Student: The target is a ketosteroid isomerase-like protein from Sphingomonadales.

Target sequence: MSSLHQPHSTDEVLLREFVRCFVEDDPTSLLAMLSPDCEWTVMPTGERFDGLSEIAGLMDKVQQARTHSSEARLEIRDAFVGDGHLCIEFLHRGVIAAGFGGGASDVASGTIFEIDFCATALLRDGKIVRVREYFDHMQLTTPPGQRPRFFS

Starting minibinder: MNEKLEKLRDELQEEFDNSSNYVLVIIYLRALKFVSDVEDDIDDPDISYDELLEEARKYFPNDPFVYEFVADAIERVYNES

This is the structural model for those sequences.
């Protein structure tokens, strides 16, 4: 007999909190979800942050960076659980407040950025033991609508 | 100490501190790591523009996007003299 009031699975509860932490910019609660030896990897660059201290340092810098962009937000595209993993797909969008770079890498103040992300989190014993983030950093300087299409 | 590397570090640190999004944070974190590794490996007070650019090319052999950010900063530092 099934019940309409069955509790959400533990993984689904963790997914909702994981999503909330990103959307509401809550690094304190996000860090509380991580195991002390969590590995956080930026897959496009291979940069890895091991353990709560290094990850907290990253989160502090990311939080600072969000104050330098007007209208910054995360738009969830999809979120799901499966096989001990959490997955979120989201768009990171904002407006560059201060220009940066120069020469080939020059980006002007007022430029809109839209960067597609996928983040996966491996669960063990109710904690996140591993996060992997996927994105294309070329999207930083490629305006929306000018991105390449491979089979056109 | 190496005055050009200190100027490069100062410029990249300012851009890191003023980064507007997560991807920029990651890019400049890698760029600052590059400067630190060069400082540790090369004790040359007069490293040339061409030498430093070649070190950056070796450090980022398969990431032309990050290389371009670092190369632009190197060029600015050497054009200030």
């Amino acid at each position: 007999m099934s019940s309409l009031h069955q509790p959400h699975s533990t993984d689904e509860v963790l997914l909702r909190e994981f999503v909330r932490c990103f959307v509401e910019d809550d690094p304190t609660s996000l860090l509380a979800m991580l195991s002390p030896d969590c590995e956080w990897t930026v897959m496009p660059t291979g940069e890895r942050f091991d353990g709560l201290s290094e990850i907290a340092g990253l989160m502090d810098k990311v939080q600072q960076a969000r104050t330098h962009s007007s209208e910054a937000r995360l738009e969830i595209r999809d979120a799901f659980v499966g096989d001990g993993h959490l997955c979120i797909e989201f768009l990171h969008r904002g407006v560059i407040a201060a220009g940066f770079g120069g020469g080939a890498s020059d980006v002007a103040s007022g430029t809109i950025f839209e960067i597609d992300f996928c983040a996966t989190a491996l669960l063990r014993d109710g904690k996140i033991v591993r996060v992997r983030e996927y994105f294309d950093h070329m999207q930083l300087t490629t305006p929306p609508g000018q991105r390449p299409r491979f089979f056109s | 100490m190496n005055e050009k590397l200190e100027k490069l570090r100062d410029e990249l640190q300012e851009e890191f501190d003023n980064s507007s999004n997560y991807v920029l944070v990651i890019i400049y974190l890698r760029a600052l790591k590059f400067v630190s590794d060069v400082e540790d490996d090369i004790d040359d007070p007069d490293i040339s523009y061409d030498e430093l650019l070649e070190e950056a090319r070796k450090y980022f052999p398969n990431d032309p996007f990050v290389y371009e950010f670092v190369a632009d900063a190197i060029e600015r530092v050497y054009n200030e003299s």

Tutor: All structures and outcomes here are computed predictions, untested by experiment.

Student: Tell me if the binder substitutions N21S and F65Y together compromise binding.

Tutor: Yes, predicted binding is severely compromised. In the starting design, loop residue N21 rests against target F113, and F65 in helix 4 meets target H137, M138, L140 and T141. The candidate has no reliable placement on the target, and neither substitution can be blamed alone. The starting design remains the template.

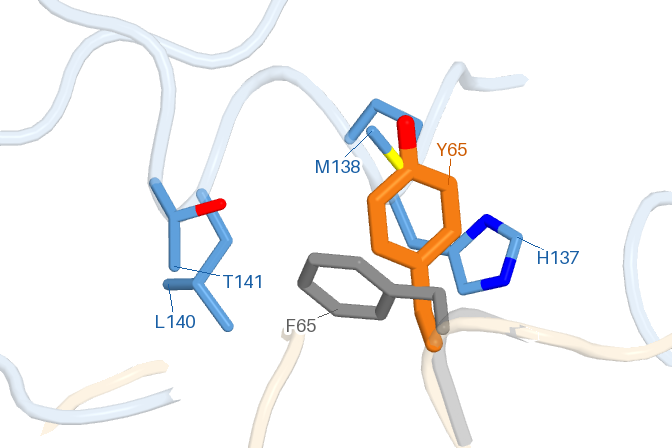
F65Y overlaid on the template's pose, with the old side chain gray, the new one orange, and target H137, M138, L140 and T141 blue. These views use one predicted model apiece and draw its polar contacts as dashes; the description keeps to bonds found in a majority of the models.

Student: True or false: L24E strengthens binding to the target.

Tutor: True, predicted binding improves. Both side chains touch target F100 and L140 from helix 2, but glutamate adds a polar tip that may suit a partly exposed site. Elsewhere, binder Y22 gains a hydrogen bond to target W40, and binder I27 reaches target F100. This candidate becomes the template.

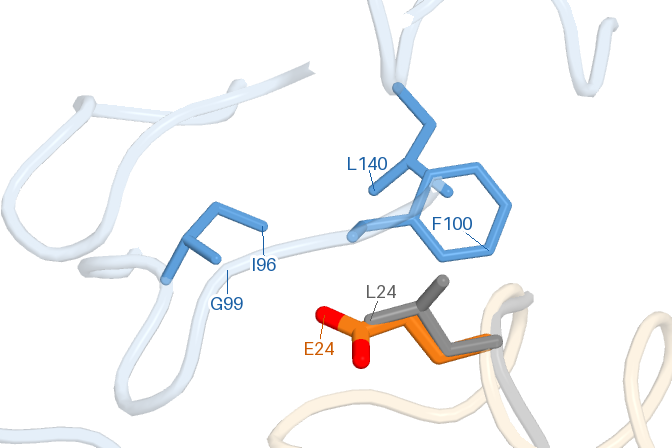
L24E beside target I96, G99, F100 and L140.

Student: Does E24Q show enhanced affinity over the template?

Tutor: No, predicted affinity is comparable. Glutamine has the same reach and still touches target F100 and L140, suggesting that the negative charge is dispensable. The template keeps E24.

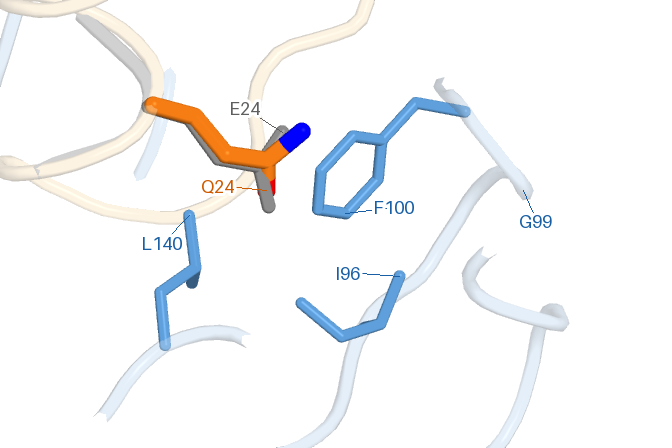
E24Q beside target I96, G99, F100 and L140.

Student: Tell me if F16Y with R30Q compromises binding.

Tutor: It doesn't; it strengthens predicted binding. In helix 1, Y16 stays against target K61 and adds a backbone hydrogen bond to it. In helix 2, Q30 keeps the hydrogen bond to the backbone of target T45 and replaces a salt bridge to target E47 with a hydrogen bond. Their contributions can't be separated, and both enter the template.

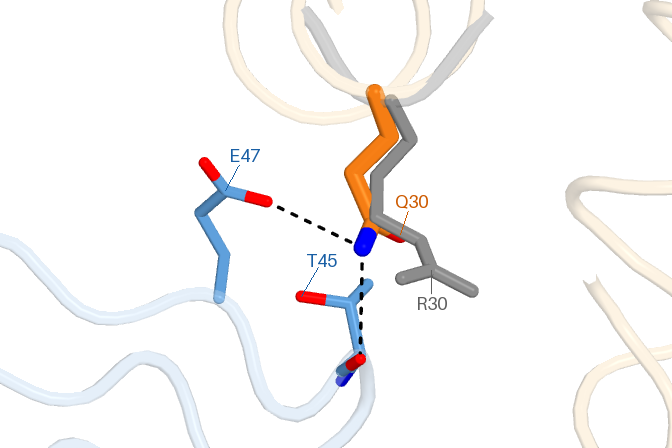
R30Q beside target T45 and E47.

Student: True or false: Y16F with V25D strengthens binding.

Tutor: False; predicted binding gets far weaker, and no dependable complex emerges. In the template, Y16 and V25 both lean on target K61. Since earlier designs tolerate F16, the likelier cause is aspartate, whose charge is costly to bury, though this candidate doesn't isolate it.

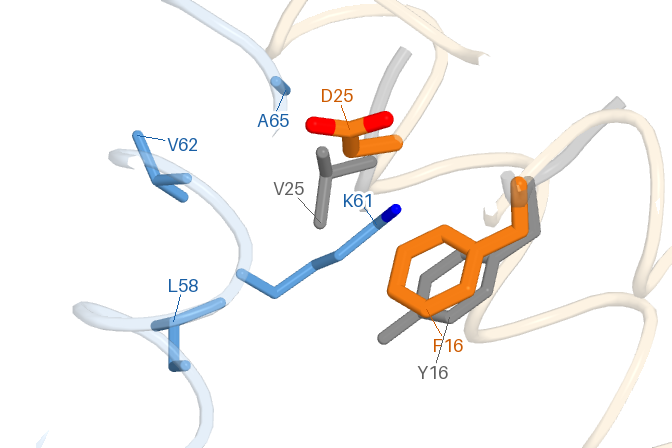
V25D and Y16F overlaid on the template's pose, near target L58, K61, V62 and A65.

Student: Does E15A enhance affinity over the template?

Tutor: No, computed affinity is comparable. E15 in helix 1 touches target F100, while alanine makes no lasting contact, so that interaction seems to matter little. E15 stays.

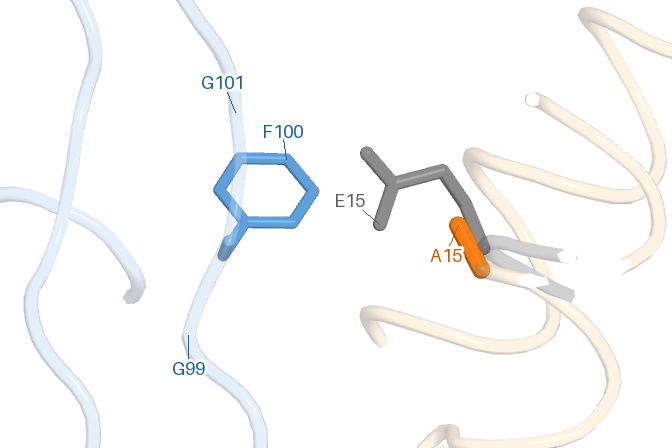
E15A near target G99, F100 and G101.

Student: Tell me if E24D compromises binding.

Tutor: Yes, drastically, according to the prediction. The template's E24 lies against target F100, whereas this candidate can't be placed with confidence. Aspartate is one carbon shorter, which may pull its charge too close to the nonpolar surface. E24 stays.

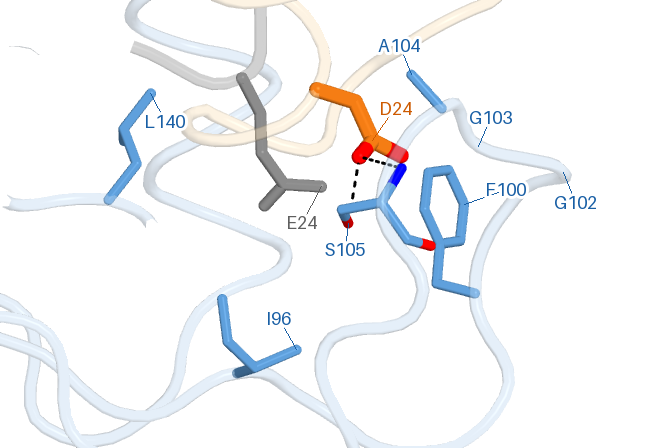
E24D with target I96, F100, L140 and the G102 to S105 stretch.

Student: True or false: F69Q strengthens binding.

Tutor: False; modelled binding gets weaker. From helix 4, F69 covers target loop residues F100, G101 and S105, while glutamine retains only F100. A broad aromatic ring probably supports this loop better than a flexible amide does.

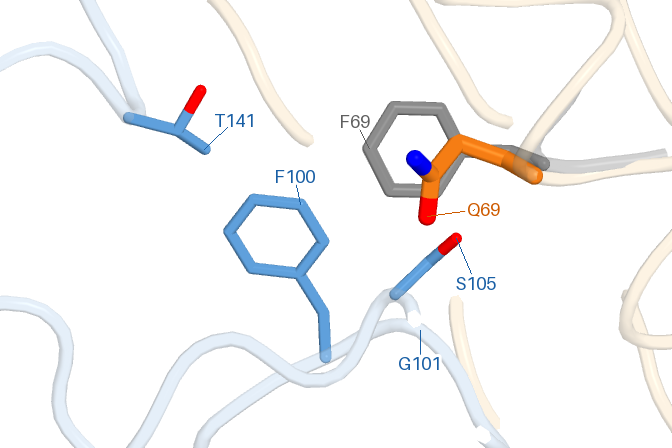
F69Q near target F100, G101, S105 and T141.

Student: Does the D72N candidate show enhanced affinity?

Tutor: No, expected affinity is comparable. Asparagine keeps this helix 4 position against target G102 but loses the hydrogen bond to target S105, which appears expendable. The template keeps D72.

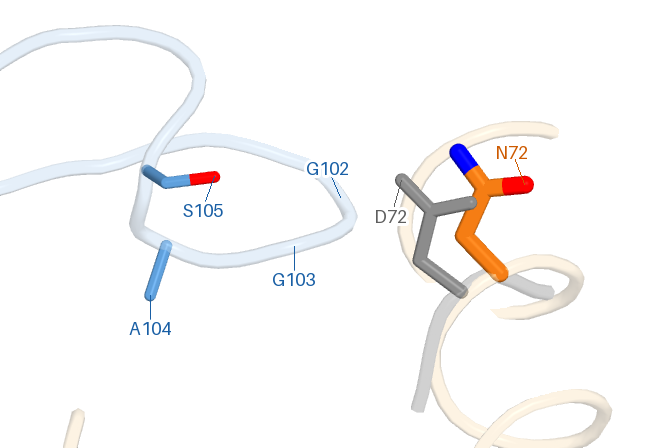
D72N beside target G102, G103, A104 and S105.

Student: Tell me if the reversion E24L compromises binding.

Tutor: Yes, predicted binding suffers. Leucine keeps target F100 and even adds target L140, so its contacts don't explain the loss. The result does agree with the earlier preference for glutamate, which stays.

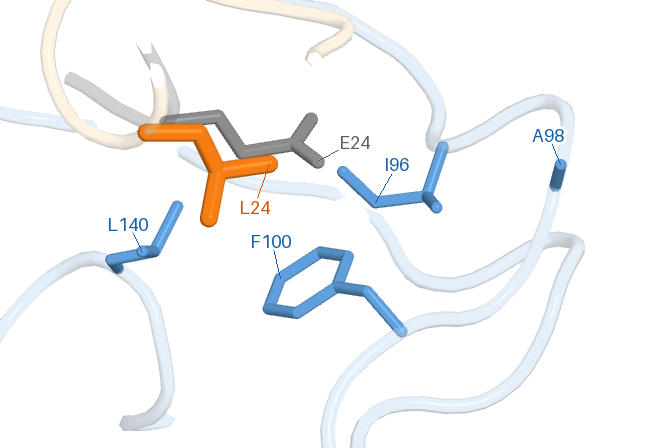
E24L beside target I96, A98, F100 and L140.

Student: True or false: K33R with E68Q strengthens binding.

Tutor: False; predicted binding is essentially unchanged. Arginine, positive like lysine, preserves the salt bridge to target E47. Binder position 68 goes from grazing target S105 to resting on target A104. Neither substitution is kept.

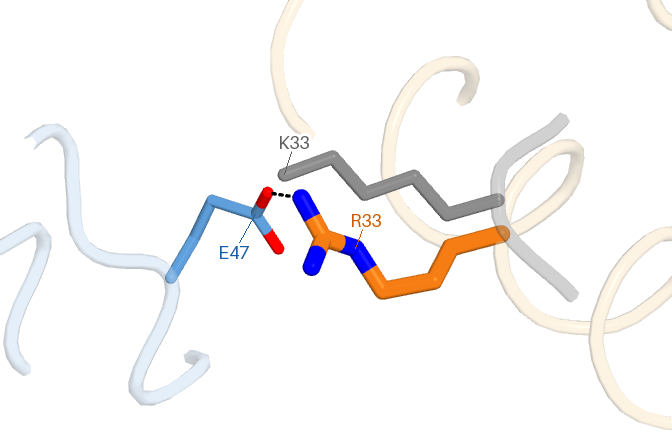
K33R beside target E47.

Student: Does V23A enhance affinity over the template?

Tutor: No, predicted affinity is diminished. V23 in helix 2 nestles among target I115, F135, H137 and L140, and alanine reaches only L140. The smaller side chain probably leaves this mostly hydrophobic pocket underfilled.

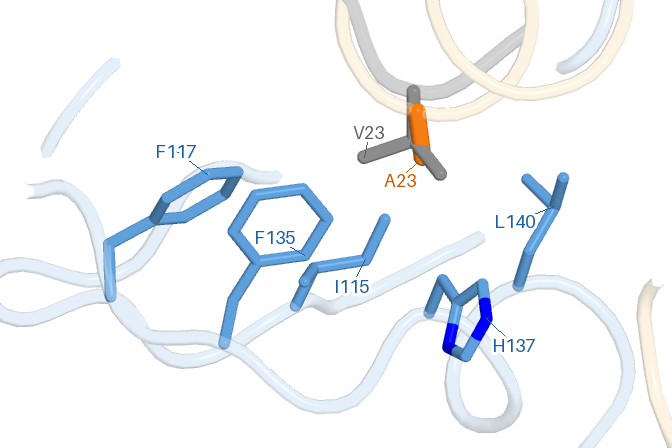
V23A among target I115, F117, F135, H137 and L140.

Student: Tell me if E15Q with Y28L compromises binding.

Tutor: No, modelled binding is intact. L28 in helix 2 still touches target F100 but lacks tyrosine's hydrogen bond to the backbone of target G101. Binder Q15 gives up F100 and bonds to that backbone instead, perhaps compensating. The template is unchanged.

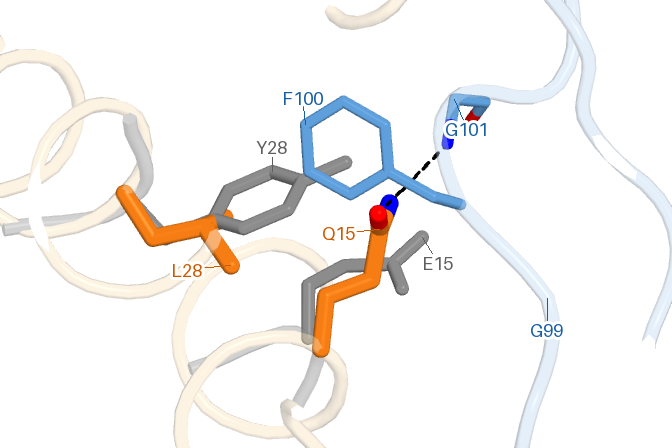
E15Q and Y28L near target G99, F100 and G101.

Student: True or false: L29R strengthens binding.

Tutor: True, computed binding improves. Leucine in helix 2 touches only target F49; arginine keeps that contact, lies along target E47 and forms a salt bridge with it. A long stem with a positive tip seems well matched to neighboring aromatic and acidic residues. Binder S20 also gains a hydrogen bond to the backbone of target V95. R29 joins the template.

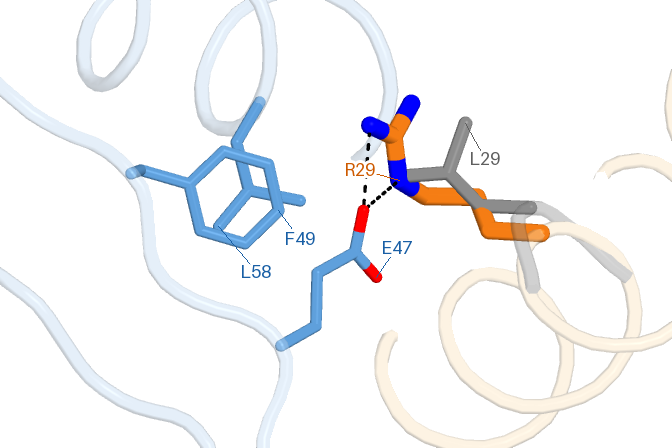
L29R beside target E47, F49 and L58.

Student: Does Y16L show enhanced affinity over the template?

Tutor: No, predicted affinity is diminished. Leucine still touches target K61, but the backbone hydrogen bond goes, as do those from binder N18 to target H68 and binder S20 to target V95. The aromatic ring may help position the loop that follows it.

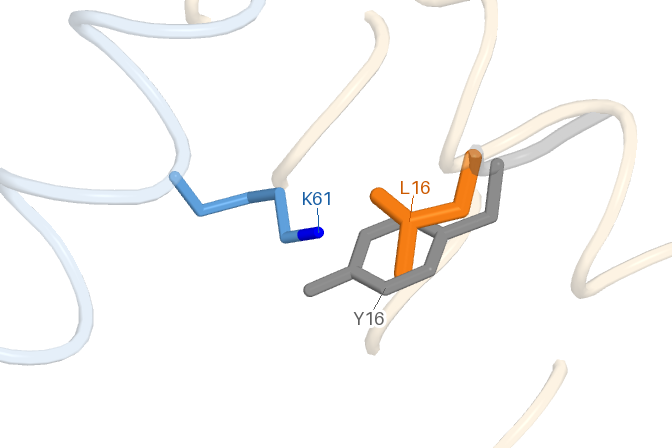
Y16L beside target K61.

Student: Tell me if I27M compromises binding.

Tutor: Yes, predicted binding is compromised. I27 in helix 2 spans target F100 and H137, while methionine keeps only F100, and binder S20 loses contacts with target V95 and A97. Branched, less flexible isoleucine probably fits this gap better.

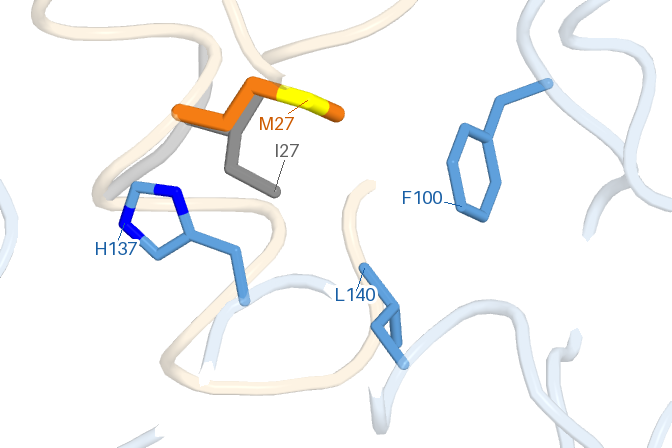
I27M near target F100, H137 and L140.

Student: True or false: N21L with E24Y strengthens binding.

Tutor: False; modelled binding gets much weaker. L21 keeps target F113 and adds L140, and Y24 retains target F100 and L140. However, binder S20 loses its hydrogen bonds to the backbone of target V95 and A97. Added bulk may displace the binder's loop, though either substitution could be responsible.

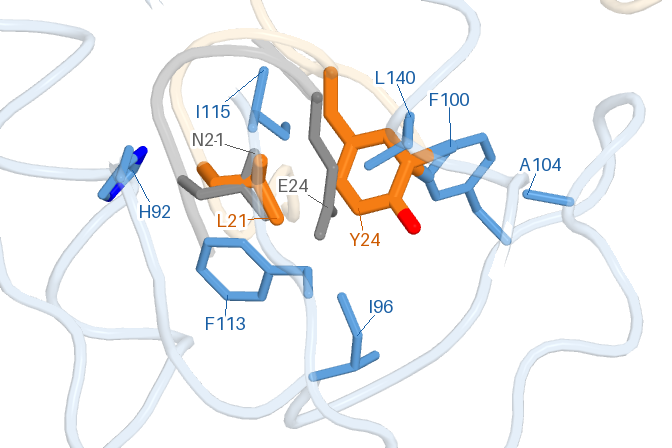
N21L and E24Y among target I96, F100, F113, I115 and L140.

Student: Does the candidate with D63E and D72Y show enhanced affinity?

Tutor: No, predicted affinity is greatly diminished. Loop residue D63 hydrogen-bonds to target H137, whereas the longer glutamate merely brushes target P44 and T45. Y72 still meets target G102. The lost bond is a plausible cause, but tyrosine's bulk may also contribute.

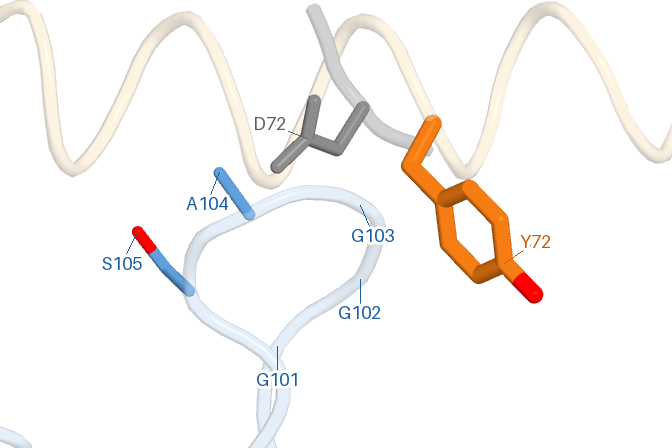
D72Y beside the target's G101 to S105 stretch.

Student: Tell me if E24V with R29N compromises binding.

Tutor: Yes, predicted binding falls sharply. V24 still touches target F100 and L140 but has no polar tip. The short, neutral N29 hydrogen-bonds to target E47, losing the salt bridge and the contact with target F49. Both changes may hurt, and neither is kept.

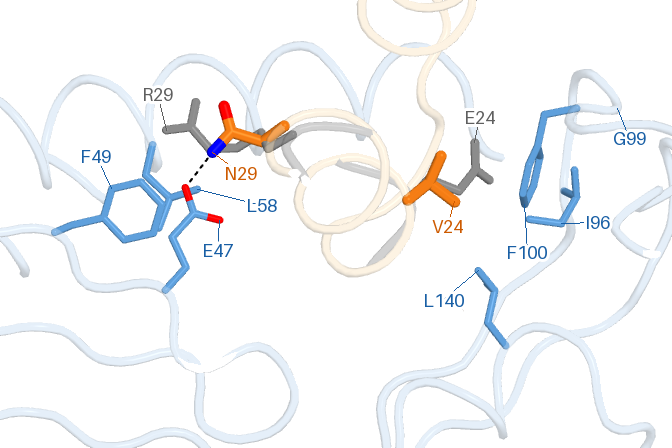
E24V and R29N near target E47, F49, F100 and L140.

Student: Which design comes out best overall?

Tutor: The template carrying F16Y, L24E, L29R and R30Q. Its interface is modelled with confidence, and it is predicted to bind far better than the starting design.

Final sequence: MNEKLEKLRDELQEEYDNSSNYVEVIIYRQALKFVSDVEDDIDDPDISYDELLEEARKYFPNDPFVYEFVADAIERVYNES

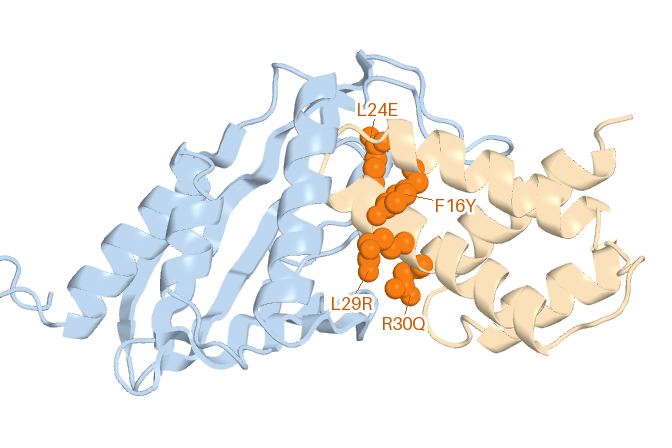
The final complex, with the target pale blue, the binder pale orange and the substituted side chains as orange spheres.

Student: What does this target want from a binder?

Tutor: The predictions favor a hydrophobic center on binder helix 2, with V23 filling the pocket around target I115 and F135, and I27 spanning target F100 and H137. Binder Y22, never varied, lies against target L58, V62 and F117 and hydrogen-bonds to target E133.

Around that center, they favor a long side chain with a polar tip, glutamate or glutamine, at binder position 24, and arginine at 29 facing target E47 and F49. Aromatic rings are preferred at binder 16, against target K61, and at binder 69, against target F100. Binder positions 15, 28, 33, 68 and 72 tolerate some change.

They disfavor shrinking binder V23, methionine at 27, removing the rings at 16 or 69, and aspartate or leucine at 24. They also support keeping binder N21, V25, Q30, D63 and F65, although that evidence comes only from paired substitutions.